# Side-chain changes in a minibinder against an Acinetobacter DUF551 protein

This site on the DUF551 domain-containing protein from Acinetobacter posed a mixed chemical problem. Nonpolar and aromatic side chains lay among carboxylates and amides, so a binder had to cover greasy surface without stranding polar groups away from water. The starting design, a 91-residue minibinder, met the site with helices 1 and 3.

Target sequence: MMVNERNSFAAFLKTKGIVKIDWNSLGVITNVVREAGCSLGYNDLELMQEVWEAKTQAMPTWISVKDEEPPADTMVLICWSESPDIQPEIDYMTCDEDLNHFWANYDNDPPSHWMYFHKVPKESGAEQ

Starting binder: SEEEEYELLKMLFIKLLERQIQRLEQRLARFELSEEVKEKIEELIEILERIINNEVGNMSAEEIFEYFEMLIDRQKSIRREVNAEAAAARQ

Here is the predicted structure of the unmutated complex.
């Protein structure tokens, strides 16, 4: 479980009577401090962690272009953090002959964030 | 749902193509281009307009990505030719 996921999970667990929780580097819970009356055991917390991780991995997140550029020639969702009233659009980052990367549509007003289409079908015959 | 995501993909693909047409039209207006290159740009614009107006509603996701690959290939070819003509004109 990623460090930022641990912080949000710990905050949720505080609402359930868990004062403190610690993990090792493998993501295994190593310490738990409970309020009086809290009955959650290690097995309960490990199951809650599995559900939390599955929920978090199913939720797409915006990726900052400063942290990671999108793969080249790939349709991605884009947005501008300084202009939250602009609806997300699609663009793609491409390269010139010198392998310099630029946004195909928005090279003069580059987006701040991008996101994969994680839930869009890509296969032929994927009709439901 | 998958159906809602698919309809969103089609709508966003239309917006992508509309933006690409605007960029191609700006390229025609900004550069003095050979007739051969102008015709390639105009042909691509016509293809994209046809896709937007007549075809996206019936495309599968696979077809959308196939048209996207065609768009990329044509844009890279056109950009290479525009750059070569601009460099030749400066000499």
């Amino acid at each position: 479980m990623m460090v930022n996921e641990r912080n949000s999970f710990a905050a949720f667990l505080k609402t359930k009577g868990i004062v403190k929780i610690d993990w090792n580097s493998l993501g295994v819970i190593t310490n738990v401090v409970r309020e009086a009356g809290c009955s959650l055991g290690y097995n309960d917390l490990e199951l809650m962690q599995e559900v939390w991780e599955a929920k978090t991995q199913a939720m797409p997140t915006w990726i900052s272009v400063k942290d990671e550029e999108p793969p080249a020639d790939t349709m991605v969702l884009i947005c501008w953090s300084e202009s939250p009233d602009i609806q997300p659009e699609i663009d793609y980052m491409t390269c010139d002959e010198d392998l310099n990367h630029f946004w195909a549509n928005y090279d003069n007003d580059p987006p701040s964030h991008w996101m994969y289409f994680h839930k869009v079908p890509k296969e032929s015959g994927a009709e439901q | 749902s998958e159906e809602e995501e698919y309809e969103l993909l089609k709508m966003l693909f239309i917006k992508l193509l509309e933006r690409q047409i605007q960029r191609l039209e700006q390229r025609l207006a900004r550069f003095e281009l050979s007739e051969e290159v102008k015709e390639k740009i105009e042909e691509l614009i016509e293809i994209l307009e046809r896709i937007i107006n007549n075809e996206v509603g019936n495309m599968s996701a696979e077809e959308i990505f196939e048209y996207f690959e065609m768009l990329i290939d044509r844009q890279k070819s056109i950009r290479r030719e525009v750059n070569a003509e601009a460099a030749a004109a400066r000499q």

All structures and binding changes described here were predicted computationally, and none was observed experimentally. Each mutant was made from and compared with the template, meaning the best design up to that point. All mutations were in the binder.

## Helix 3 and the surface around target Asp73

F65Q/I72H/K76N sharply decreased predicted affinity. In the template, these helix 3 residues all met the target: Phe65 lay against Met75, Ile72 against Asp73 and Tyr92, and Lys76 formed a salt bridge with Asp73. The mutant could not be placed reliably. Losing nonpolar surface and a charge together may have been responsible.

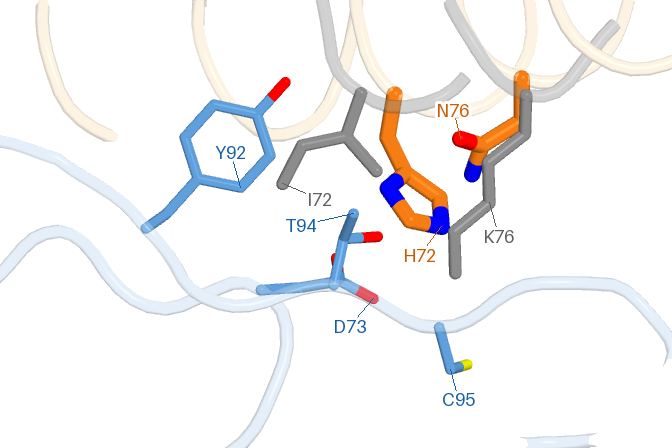
I72H and K76N overlaid on the template's pose near target Asp73, Tyr92 and Thr94, with old side chains gray, new ones orange and target residues blue. Dashes in these pictures mark polar contacts in a single prediction; the text goes by what most predictions agree on, which may be fewer bonds.

F68Y lowered predicted affinity. Phe68, on binder helix 3, had nestled among target Asp73, Thr74, Met75 and Tyr92. An added hydroxyl may have been hard to accommodate there, although the mutant gave no dependable structure to check.

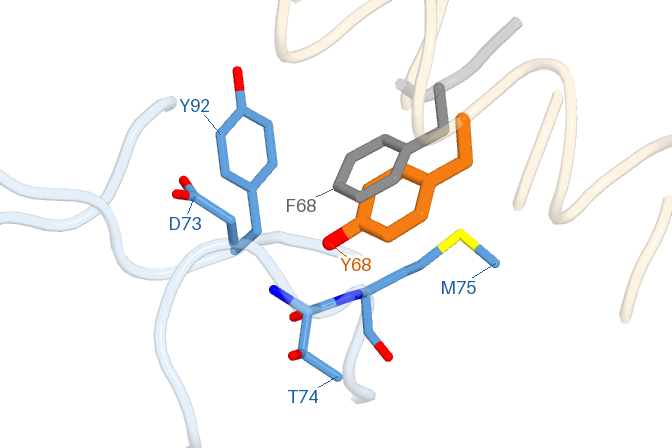
F68Y beside target Asp73, Thr74, Met75 and Tyr92.

L12V/F13M/I72H underperformed badly in silico. On binder helix 1, Leu12 had covered target Ile90 and Phe117, while Phe13 had grazed target Met75 and Ile90. The mutant's binding mode was uncertain. Histidine again replaced the aliphatic residue beside target Asp73 and Tyr92, but its effect could not be separated from the others.

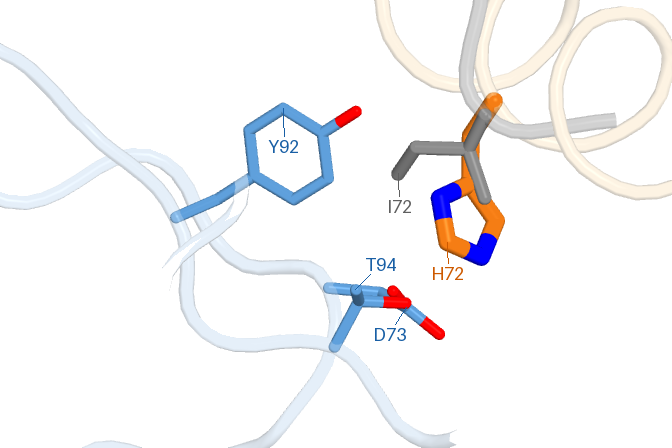
I72H overlaid on the template's pose near target Asp73, Tyr92 and Thr94.

## The far end of helix 3

R80N left predicted affinity about the same and was not kept. Binder Asn80 still touched target Glu97 but lacked the arginine's salt bridge, and binder Glu5 and Gln20 lost their packing against target Lys119 and Tyr92, respectively. The ion pair apparently contributed little, as is common where water competes for the charges.

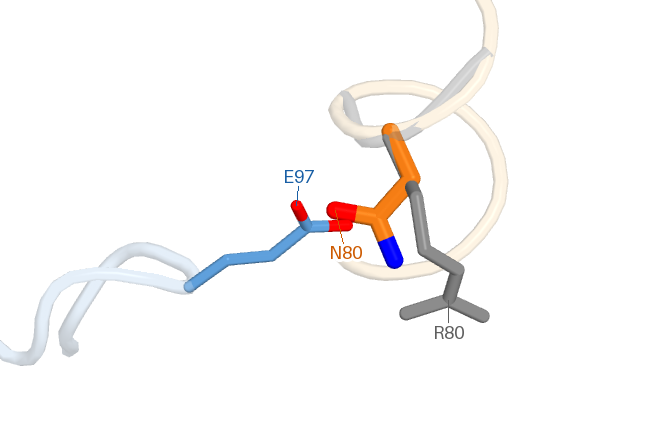
R80N near target Glu97, with the template overlaid on the mutant's pose.

R79Y was predicted to impair binding severely. Binder Arg79 had rested against target Phe102, and no reliable complex emerged with tyrosine. A flexible arginine can lay its cationic end across an aromatic ring, an arrangement that a stiffer, neutral side chain may not have replaced.

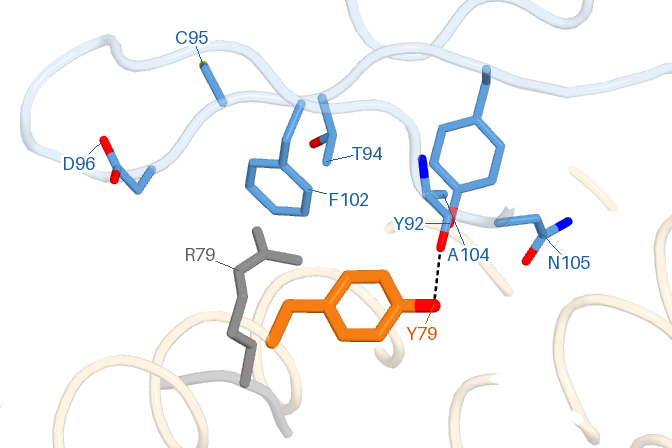
R79Y near target Phe102, Tyr92 and Asn105.

## Helix 1 and the target strand around Ile90

L16Q made little difference to predicted affinity, so the template stood. Leu16, on binder helix 1, had contacted target Met75, Ile90 and Tyr92, whereas glutamine kept only Ile90. The binder shifted: its Gln20 lost hydrogen bonds to target Tyr92 and Asn105, while its Phe68 reached target Ile90, perhaps in compensation.

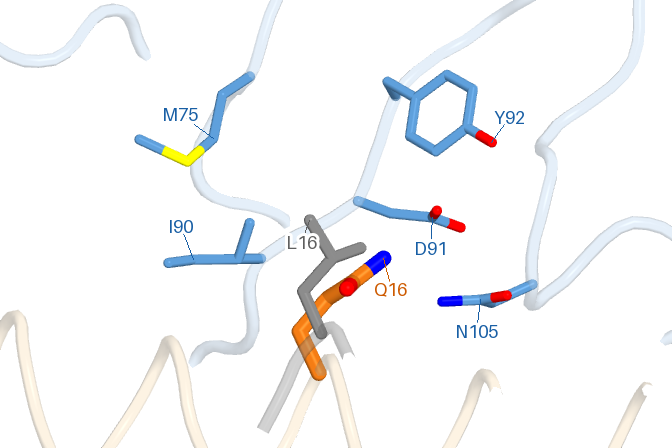
L16Q beside target Met75, Ile90 and Tyr92.

With E2S/L12F/R19W, predicted affinity fell steeply. Binder Arg19 had formed a salt bridge with target Glu89 and a hydrogen bond with target Tyr106. Tryptophan removed that charge, and phenylalanine added bulk opposite target Ile90 and Phe117. Either seemed a likelier cause than replacing binder Glu2, which had no stable contact, but the mutant's placement was unresolved.

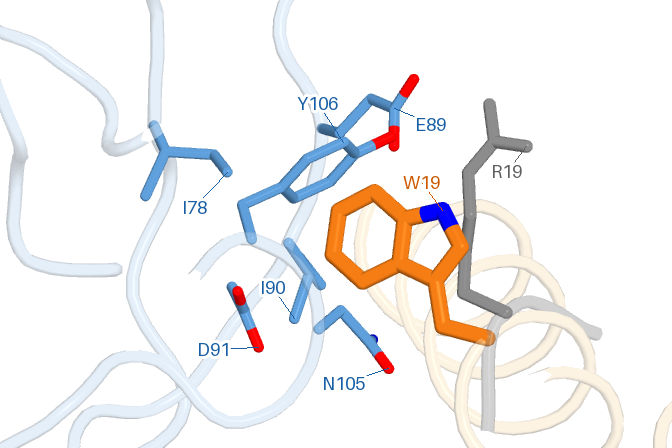
R19W overlaid on the template's pose near target Glu89, Asn105 and Tyr106.

## The loops around target Tyr92 and Phe102

I72V increased predicted affinity and became the template. Valine, a methylene smaller, still met target Asp73 and Tyr92. Elsewhere, binder Lys15 gained contact with target Glu89, while binder Leu16 and Gln20 stopped packing against Tyr92. These small rearrangements did not clearly explain the gain.

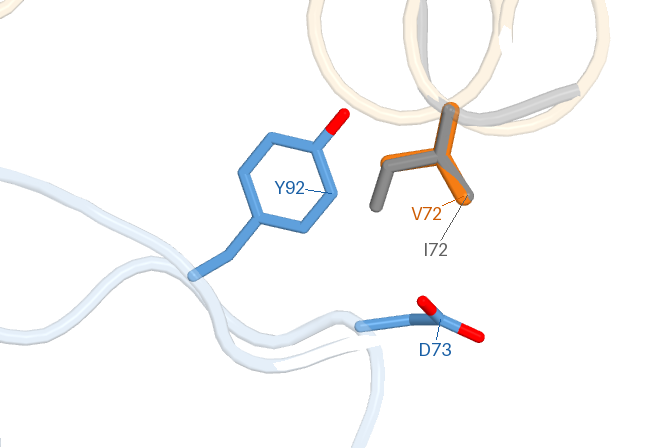
I72V near target Asp73 and Tyr92, with the earlier binder overlaid on the mutant's pose.

R23Y/I64V/R79T greatly decreased predicted affinity. In this template, binder residues 23 and 64 only brushed the target, as did their replacements. Binder Thr79, however, lost the contact with target Phe102. Its short reach was a plausible cause, consistent with the sensitivity seen in R79Y, though not isolated here.

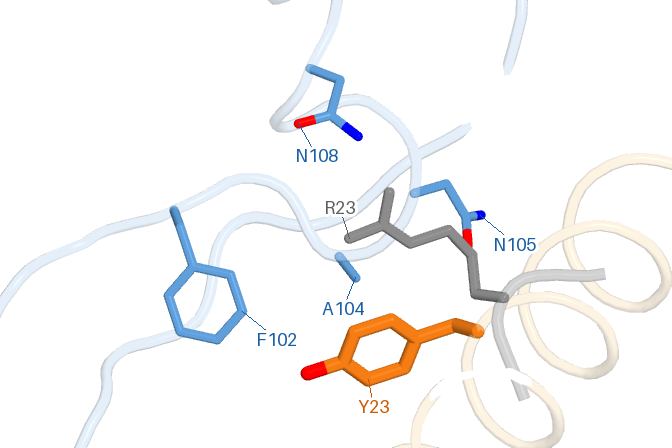
R23Y near target Ala104, Asn105 and Asn108.

K76N underperformed the template in silico. Asparagine traded the salt bridge with target Asp73 for hydrogen bonds to Asp73 and Thr94. Binder Leu16 and Gln20 also lost packing against target Met75 and Asn105, respectively. Neutral hydrogen bonds seemed a poor substitute for a positive charge beside this carboxylate.

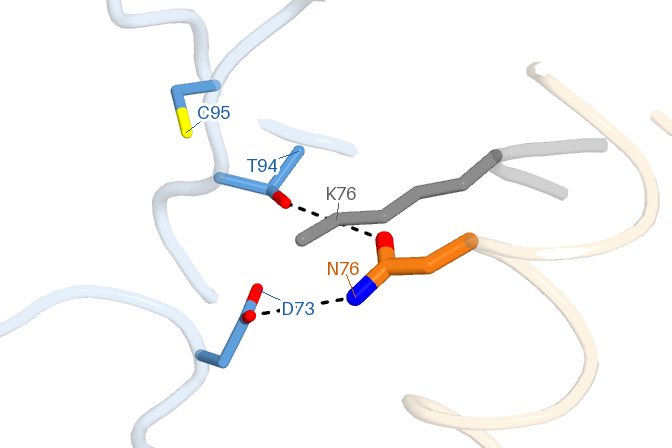
K76N beside target Asp73, Thr94 and Cys95.

## The edge near target Phe117 and Lys119

Predicted affinity fell sharply for E5W/F68T/R79F. Glu5, early in binder helix 1, had touched target Lys119. The other mutations removed the ring beside target Met75 and Tyr92 and the arginine beside target Phe102. With no trustworthy pose, and with positions 68 and 79 already sensitive, the tryptophan could not be judged.

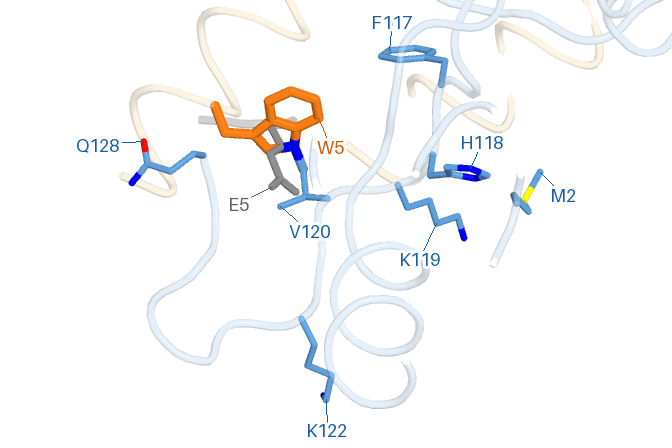
E5W near target Phe117, Lys119 and Val120.

L9E/E62D/R79F was predicted to impair binding greatly. Binder Leu9 had leaned on target Phe117, whereas binder Glu62 had only skimmed target Val3. A carboxylate facing nonpolar surface could have been costly, but so could the loss of binder Arg79, and the modelled complex was too uncertain to distinguish them.

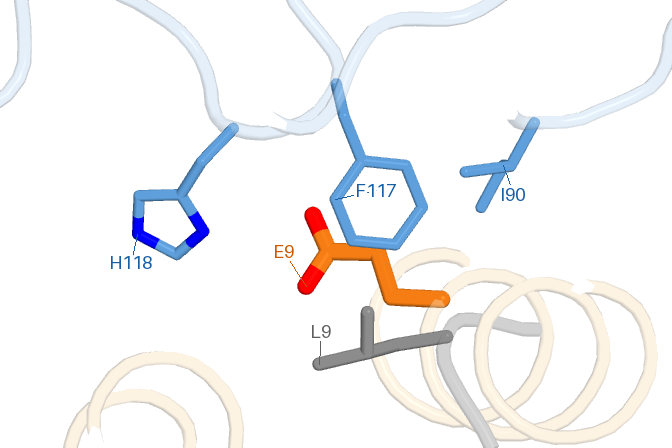
L9E near target Ile90, Phe117 and His118.

A61M performed about like the template in silico and was not carried forward. On binder helix 3, alanine had glancing contact with target Val3, and methionine had equally faint contact with target Lys119. The longer side chain apparently found nothing to fill.

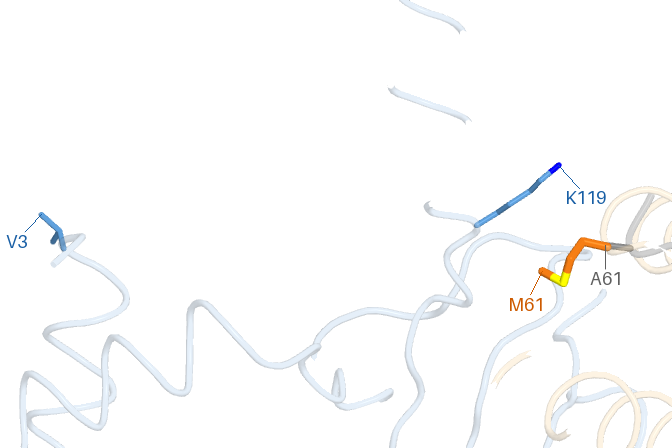
A61M near target Val3 and Lys119.

## The patch around target Met75 and Tyr92

F68Y, now made in the Val72 template, caused a large decrease in predicted affinity. Tyrosine hydrogen-bonded to the backbone of target Asp73 and Met75 but no longer packed against Thr74, and binder Phe13 and Leu16 both lost contact with Met75. The new bonds probably did not repay the cost of desolvating a hydroxyl and disturbing nearby packing.

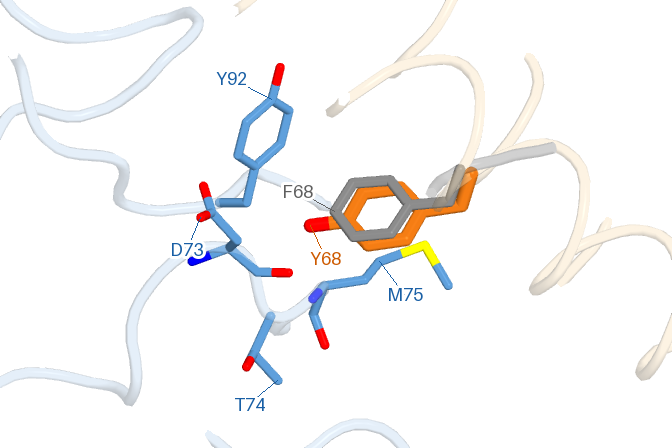
F68Y in the Val72 template, with target Asp73, Thr74, Met75 and Tyr92.

L16F/F65Y/K76R caused a large increase in predicted affinity and became the template. Binder Leu16 had touched target Met75 and Ile90, whereas Phe16 spanned Ile90, Asp91 and Tyr92. Binder Tyr65 retained the phenylalanine's contacts with target Val3, Asn4, Asn7 and Met75, and Arg76 preserved the salt bridge with target Asp73. Binder Gln20 lost its hydrogen bond to target Tyr92. The ring at position 16 may have covered the strand better, and a hydroxyl at 65 may have suited the neighboring amides, but no mutation could be credited alone.

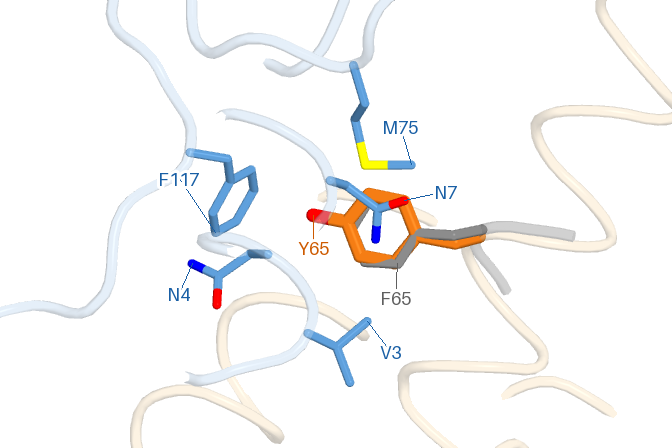
F65Y beside target Val3, Asn4, Asn7 and Met75.

V72L left predicted affinity essentially unchanged, and valine stayed. Leucine met the same target residues, Asp73 and Tyr92. Its tolerance suggested that the earlier gain from valine was not simply a preference for a smaller side chain.

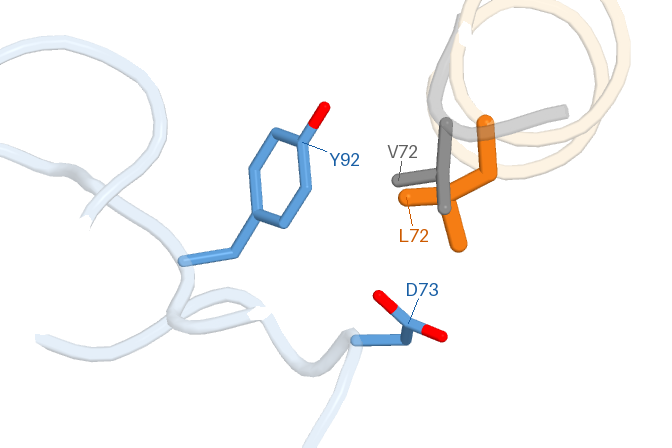
V72L beside target Asp73 and Tyr92.

## The polar rim near target Glu89 and Asp107

K15R/E42R/N54Y roughly matched the template in silico and was not adopted. Lys15, on binder helix 1, had formed a salt bridge with target Glu89, whereas arginine merely brushed target Gln87, so that pairing appeared dispensable here. Positions 42 and 54, on binder helix 2, made no lasting target contact before or after.

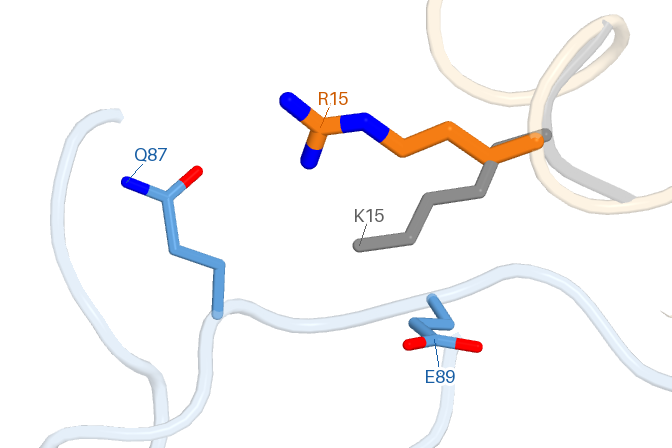
K15R near target Gln87 and Glu89.

With E5M/R23L/V56I, predicted affinity held about level, and the template was retained. Binder Leu23 gave up the salt bridge with target Asp107 and lay against target Asn105, while Met5 and Ile56 made no persistent contact. Binder Arg19 lost its bonds to target Glu89 and Tyr106, but it and binder Phe16 gained backbone-mediated hydrogen bonds with Asn105. These gains may have offset the losses.

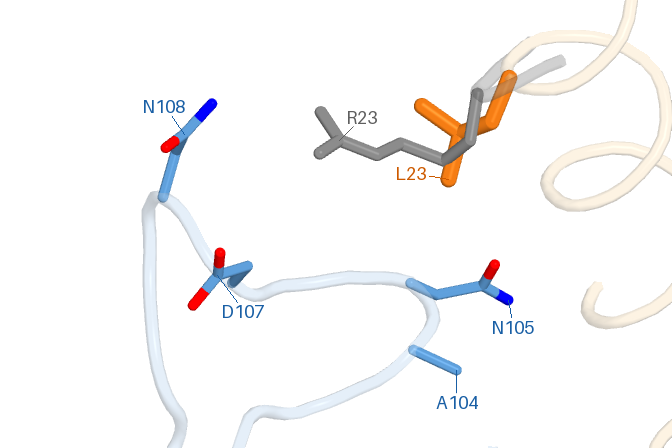
R23L near target Asn105 and Asp107.

## The whole interface

The best design carried L16F/F65Y/I72V/K76R. It far outperformed the starting binder in silico, and its interface was modelled with confidence.

Final binder: SEEEEYELLKMLFIKFLERQIQRLEQRLARFELSEEVKEKIEELIEILERIINNEVGNMSAEEIYEYFEMLVDRQRSIRREVNAEAAAARQ

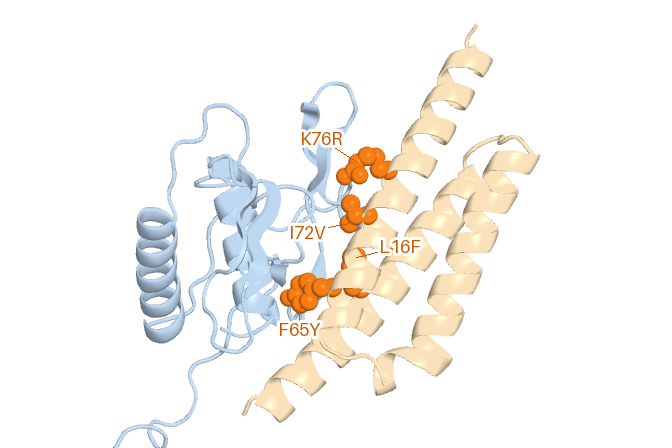
The final complex, with the target pale blue, the binder pale orange and side chains that differ from the start as orange spheres.

The predictions favored a largely nonpolar center. On binder helix 1, Leu9, Leu12, Phe13 and Phe16 together covered target Phe117, Ile90, Met75 and Tyr92. On helix 3, they favored phenylalanine at 68 and an aliphatic valine or leucine at 72, both against target Asp73 and Tyr92. Binder Phe16, Tyr65 and Arg76 were favored as a set.

Around this center, the predictions favored a cation at binder position 76, facing target Asp73, and arginine at 79, against target Phe102. Salt bridges from binder positions 15, 19, 23 and 80 could be lost with little net change, sometimes alongside new contacts. The clearest things to avoid were tyrosine at 68 or 79 and neutral asparagine at 76. Histidine at 72, glutamate at 9, tryptophan at 19 and resizing Leu12 were also suspect, but appeared only in combinations.